Interviewer: The target is a bacterial protein containing a polyketide synthase dehydratase domain: MLFHGPRFHAIHSIEGASAEGIRATLTGARELGWPGEAQRTDPAIVDGALQLALLWTRERLGQASLLMAIAAFDWQASGPVEGPVRAVVQGREADSAHAVCDVWLEDARGAIVGALRGVETIVRPAEVRAPHLVETGPAS

The starting minibinder has 84 residues: QTYRFPFRLRFNADGTFTIETLEITFSGDSPEPTPDKLADLLAEFRALATLSLDTDDDDDADDIDYEAFTRFLALFFDQLAAAQ

Predicted complex (target, then binder):
Amino acid sequence: MLFHGPRFHAIHSIEGASAEGIRATLTGARELGWPGEAQRTDPAIVDGALQLALLWTRERLGQASLLMAIAAFDWQASGPVEGPVRAVVQGREADSAHAVCDVWLEDARGAIVGALRGVETIVRPAEVRAPHLVETGPAS
Amino acid sequence: QTYRFPFRLRFNADGTFTIETLEITFSGDSPEPTPDKLADLLAEFRALATLSLDTDDDDDADDIDYEAFTRFLALFFDQLAAAQ
Repeated sequence: MLFHGPRFHAIHSIEGASAEGIRATLTGARELGWPGEAQRTDPAIVDGALQLALLWTRERLGQASLLMAIAAFDWQASGPVEGPVRAVVQGREADSAHAVCDVWLEDARGAIVGALRGVETIVRPAEVRAPHLVETGPAS
Repeated sequence: QTYRFPFRLRFNADGTFTIETLEITFSGDSPEPTPDKLADLLAEFRALATLSLDTDDDDDADDIDYEAFTRFLALFFDQLAAAQ
């Protein structure tokens, strides 16, 4: 089940999901009790945002997907964020195998704390799951 | 602070992947990570990403690869930001 990785689940709640995006609330690393000390960002919030992008892609494309690229990562806060963070996934485009979204992150007061922009995802290729042909040595 | 890092994966026939690009551009006055630090981070990223995608066909696995992969990437961003 999705909950076997217990205290690392940054997604607190999902308030809505559709082909257009996701609205969710994330919990930061300090409140979750992540080991270590985050230095400049909130890794739990960033992780949750990435998970939301993958969840949106699964909803949009109907299949499990892999993260392929991120065009930009913005972080405006000085480190970890206390209190709930509101996440908005905005779908930008999708076809049968690829999707692109942005994830916007706001604190409880509505101020932007960060964003992941141009997050590209791809449905999992069938070859990745199946045994491949044994690769011969240096053939020409 | 804004980080721009285009990265792109190429999926291999053996169920692994190769990181084709990973470049990071910082905006603002923060310095870039040192080449040695970046190389270490890329090696860790590649190892984790390969492990995350090379799961057995065990149905008991709950796609833990995605949790490990997104978690690693989030920690990777934090290390890059801290490495200025």

Where do they meet?

Designer: The binder's first strand pairs with the target's backbone around F73, while its second helix covers target P43, V46, D47, L50 and L54. All structures and outcomes here are computational predictions, assessed at the interface rather than measured. Each design is compared with the parent sequence, the best so far, and its mutations carry forward only if it does better.

Interviewer: Would F to R at position 11, with Y to A at 66, be a gain or a loss for binding?

Designer: Neither, by prediction. Position 11 trades target L66 for P125, and alanine gives up tyrosine's packing and its hydrogen bond to target S65. The pose shifts, and the two effects can't be separated.

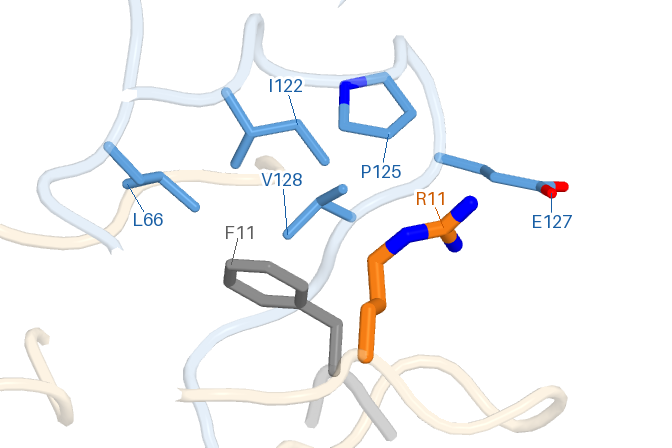
F to R at position 11, old side chain gray and new orange, with target L66, I122, P125, E127 and V128 in blue. Throughout, dashed lines are the polar contacts of just the one model drawn; the text counts only contacts that most of the models share.

Interviewer: What happens to binding with F to V at position 5?

Designer: It is expected to stay put. Both side chains only graze the target around I70, suggesting that this strand position contributes little.

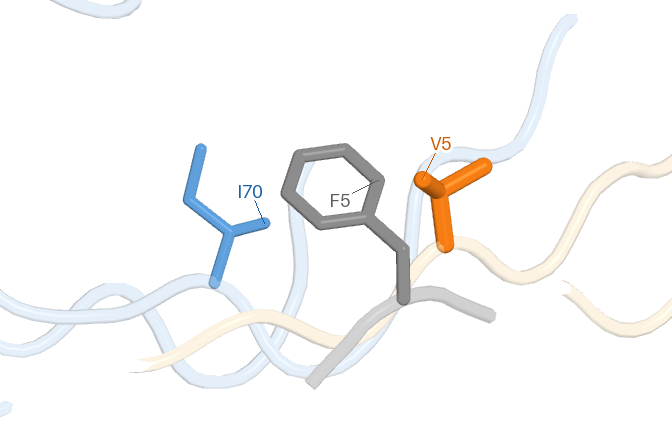
F to V at position 5, with target I70.

Interviewer: How would Y to A at position 66, with T to V at 70, change engagement?

Designer: The pair strengthens predicted engagement and enters the parent sequence. Alanine again sheds tyrosine's packing. Valine loses threonine's hydrogen bond to target D47 and rests against target L50 and L67. A nonpolar side chain may suit those leucines better, though neither mutation is tested alone.

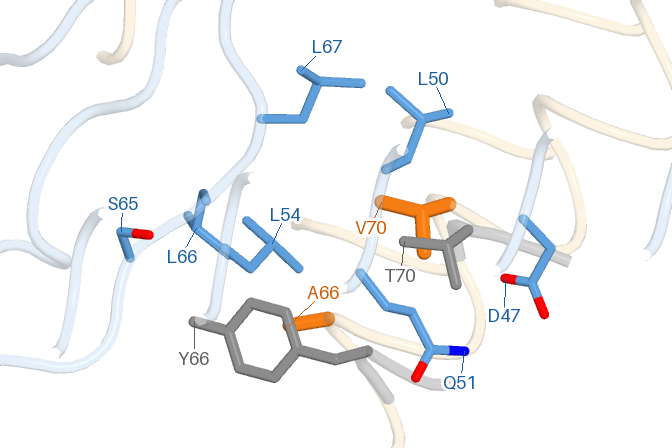
T to V at position 70 and Y to A at 66, with target D47, L50, L54 and L67.

Interviewer: Is L to K at position 75 a gain or a loss?

Designer: Neither one, in the model. Lysine loses target P43 but still lies against W34, perhaps using its hydrocarbon stem much as leucine does.

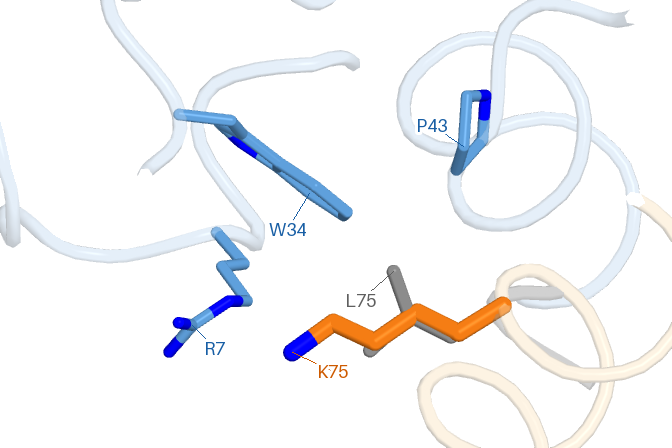
L to K at position 75, with target R7, W34 and P43.

Interviewer: What happens with F to Y at position 69?

Designer: Predicted binding goes down. Both rings contact target L67, so the contacts don't explain it. The added hydroxyl may be costly to bury.

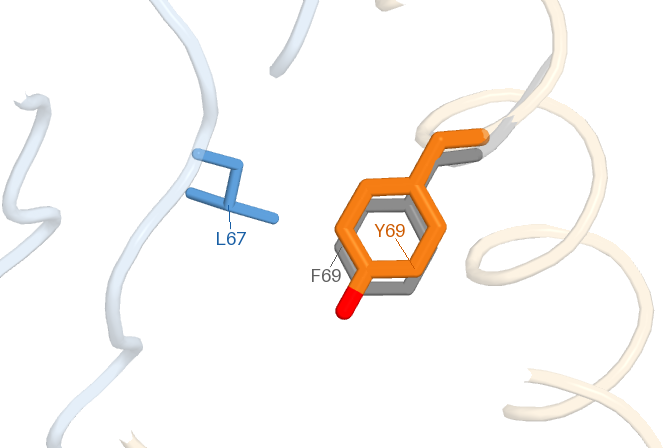
F to Y at position 69, with target L67.

Interviewer: How would D to Y at position 59 affect engagement?

Designer: It leaves computed engagement unchanged. This loop position makes no lasting contact with the target in either form.

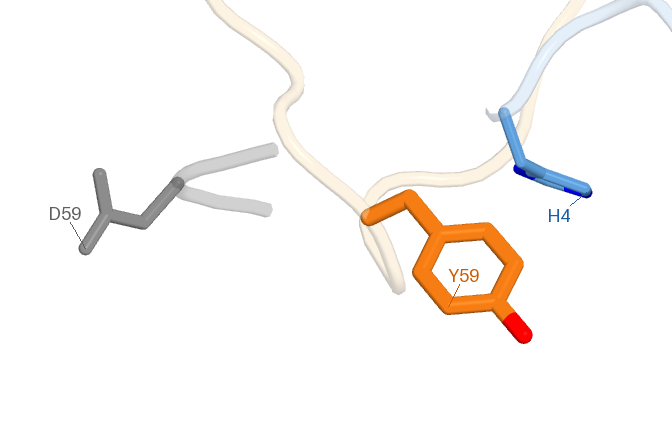
D to Y at position 59, with target H4 and the old binder overlaid on the new pose.

Interviewer: Would R to F at position 71 help or hurt?

Designer: It is a predicted gain, and it carries forward. Arginine's salt bridge to target D47 goes, but the backbone hydrogen bond to D47 and the packing against target W34 survive. In a shifted pose, the ring also reaches target F3 and F8, an aromatic patch that plausibly favors another ring.

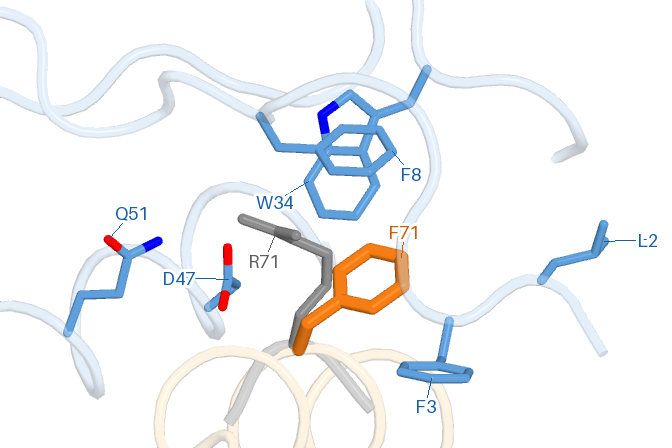
R to F at position 71, with target F3, F8, W34 and D47.

Interviewer: What does Y to F at position 3 do to binding?

Designer: It holds steady in the prediction. The ring still meets target F73, although backbone pairing with F73 and contact with target W75 disappear.

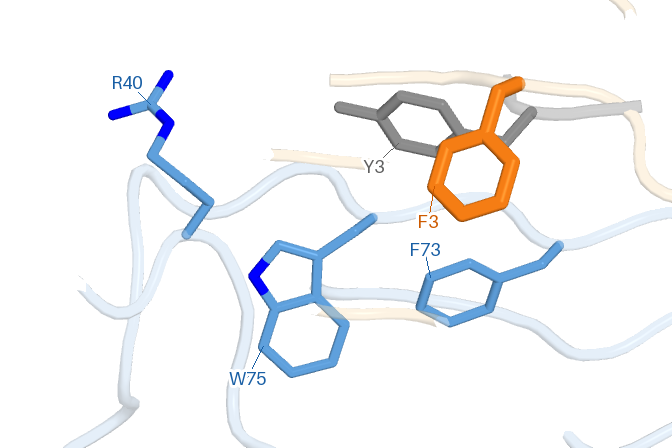
Y to F at position 3, with target R40, F73 and W75.

Interviewer: How does F to E at position 72 alter engagement?

Designer: Modelled engagement is about the same. Phenylalanine leans on target L2 and F3, while glutamate finds no stable partner, so that packing appears dispensable.

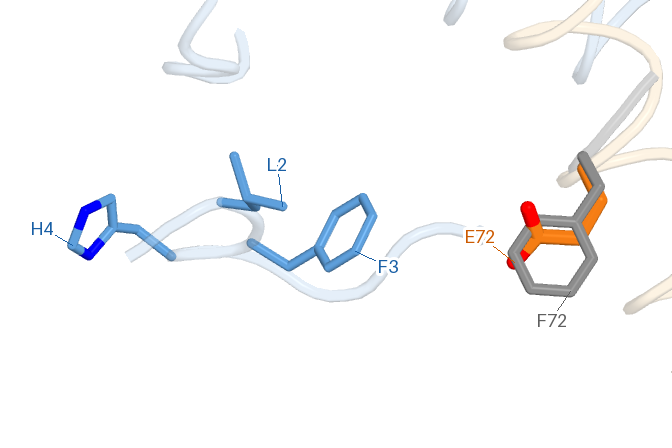
F to E at position 72, with target L2, F3 and H4.

Interviewer: Would A to L at position 74 be a gain or a loss?

Designer: A large predicted loss. Alanine nestles against target P43, V46 and D47, and with leucine the binder can't be placed reliably at all. The helix probably sits too close here to admit a bigger side chain.

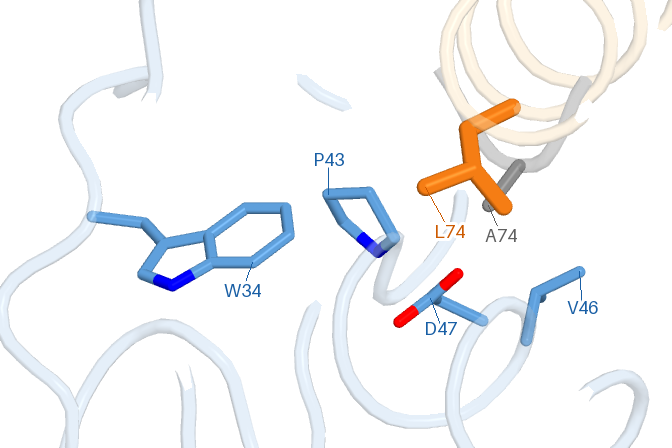
A to L at position 74, with target W34, P43, V46 and D47.

Interviewer: What happens to binding with P to M at position 6?

Designer: It is predicted to rise, and methionine is kept. Proline only brushes target I70 and A71, whereas methionine packs against A71. The pose moves: binder D62 and D65 gain salt bridges to target R124, while binder Q1 and Y3 lose their backbone pairing. Proline suits strands poorly, so removing it may matter as much as adding methionine.

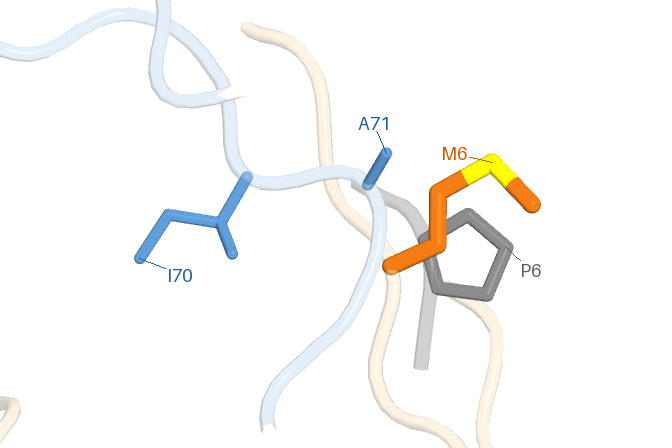
P to M at position 6, with target I70 and A71.

Interviewer: How would D to M at position 59, with F to Q at 71, change engagement?

Designer: They weaken it in the model. Position 59 still has no stable contact. Glutamine keeps target W34 and D47 and hydrogen-bonds to the backbone of target F3, but loses target F8. Binder D65 also loses its salt bridge. The missing ring is the likelier cause, though it isn't isolated.

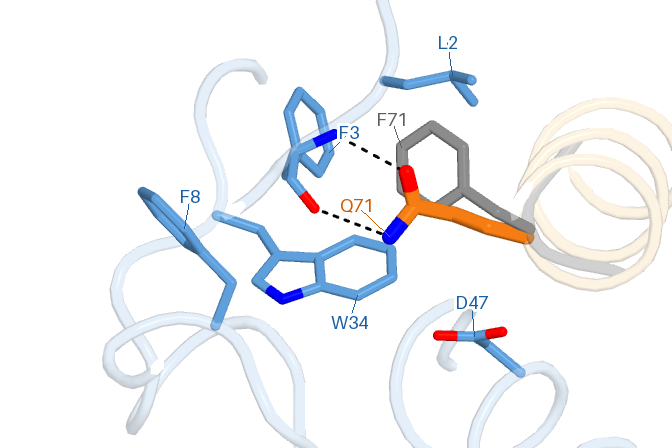
F to Q at position 71, with target F3, F8, W34 and D47.

Interviewer: Is D to E at position 63 a gain or a loss?

Designer: Neither, as computed. Both acids form a salt bridge with target R58, and glutamate's extra reach to target A64 brings no evident benefit.

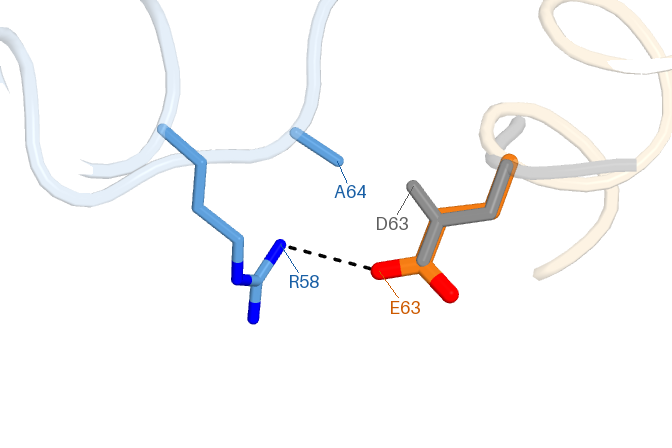
D to E at position 63, with target R58 and A64.

Interviewer: What happens with A to D at position 13 plus A to R at 68?

Designer: Predicted binding stays put. Loop position 13 loses a glancing touch with target V128, and helix position 68 leaves target F3. Neither new charge finds a lasting partner on the target.

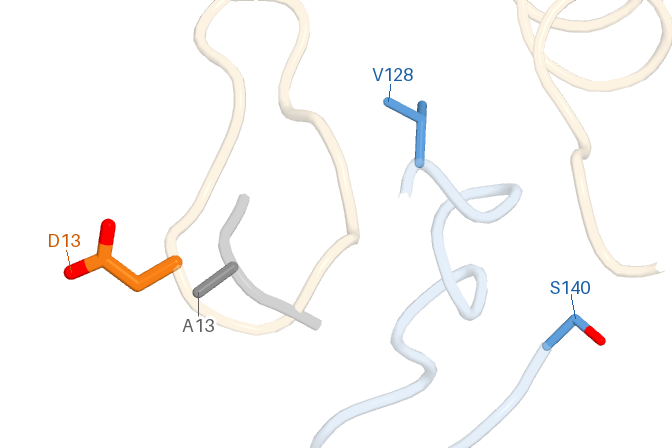
A to D at position 13, with target V128 and S140.

Interviewer: How would Q to E at position 1 affect engagement?

Designer: It is expected to weaken. Glutamine rests on target D74, while glutamate only skims target W75 through A77. The pose shifts, and although binder Y3 and R4 gain contacts, binder F7 loses target L67 and M68. Repulsion from D74 might be displacing the strand.

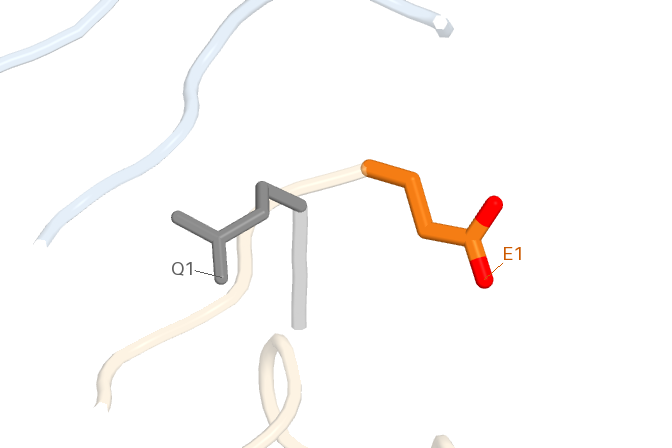
Q to E at position 1, with the old binder overlaid on the new pose and no target residue near enough to draw.

Interviewer: Would R to P at position 8 help or hurt?

Designer: It hurts predicted binding. Arginine's salt bridge to target E120 and packing against A69 vanish, as does the backbone hydrogen bond between binder F7 and target I70. Proline probably distorts the strand as well as removing the charge.

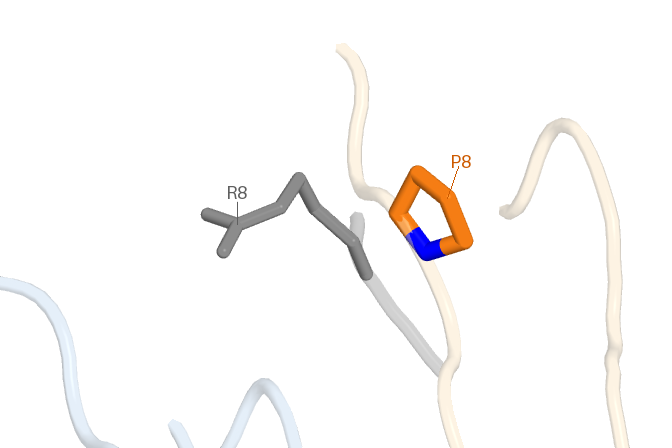
R to P at position 8, with the old binder overlaid on the new pose and no target residue within drawing range.

Interviewer: What happens to binding with D to S at position 65?

Designer: It goes up in the prediction, and serine joins the parent sequence. Aspartate's salt bridge to target R124 is lost, and serine merely grazes target L66. The benefit may be indirect, since binder R8, D62 and D63 gain packing against target M68, L66 and R58, respectively.

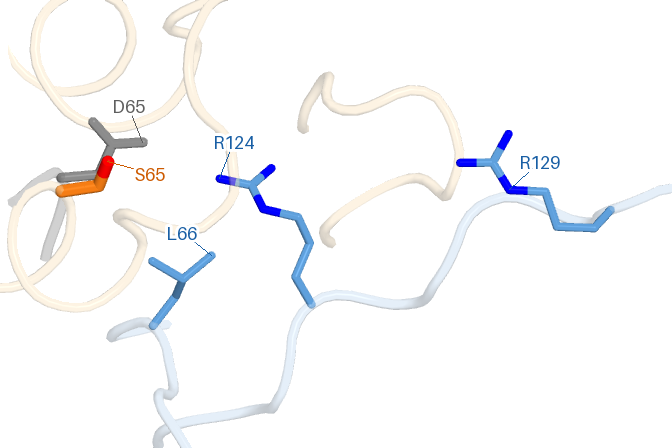
D to S at position 65, with target L66, R124 and R129.

Interviewer: How would L to R at position 48 change engagement?

Designer: It weakens modelled engagement. Neither residue at this first-helix position holds onto the target, yet binder M6 loses target A71 and binder F7 loses target L67 and M68. Arginine may disturb the fold supporting the strand.

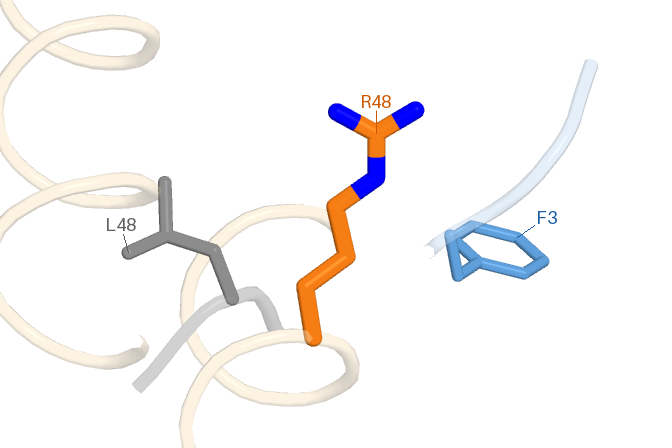
L to R at position 48, with target F3 and the old binder overlaid on the new pose.

Interviewer: Which design is best overall?

Designer: The one combining P to M at position 6, D to S at 65, Y to A at 66, T to V at 70 and R to F at 71. It is predicted to be far better than the start, with a confidently modelled interface: QTYRFMFRLRFNADGTFTIETLEITFSGDSPEPTPDKLADLLAEFRALATLSLDTDDDDDADDISAEAFVFFLALFFDQLAAAQ

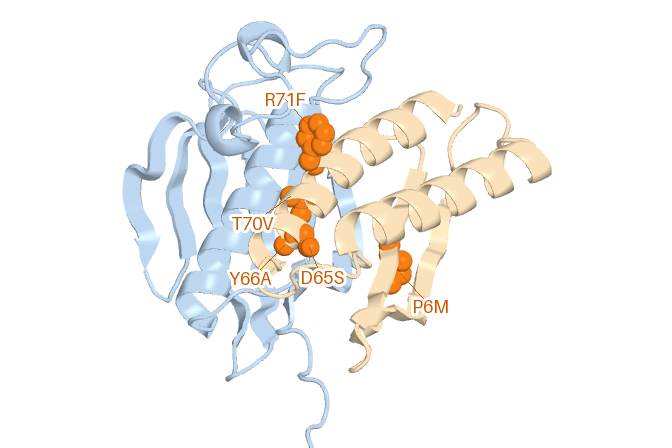
The final complex, target pale blue and binder pale orange, with side chains that differ from the start as orange spheres.

Interviewer: What does this target want from a binder?

Designer: The predictions favor a paired strand beside a largely nonpolar helix face. On the strand, binder F7 and L9 hydrogen-bond to the backbone of target I70 and M68. Binder M6 and F11 add hydrophobic packing, and binder R8 offers a positive charge to target E120.

On the helix, they favor phenylalanine at 69 against target L67, an aromatic ring at 71 beside target W34, and little bulk at 74. Small nonpolar residues at 66 and 70, favored as a pair, meet the target's leucines. Binder F77 covers target V46, I70 and F73, binder D78 hydrogen-bonds to target R40 and T41, and acids at 62 and 63 pair with target R124 and R58.

They disfavor proline at 6 or 8, tyrosine at 69, glutamate at 1, arginine at 48 and, above all, leucine at 74. A salt bridge isn't always worth keeping, since the favored mutations at 65 and 71 each give one up.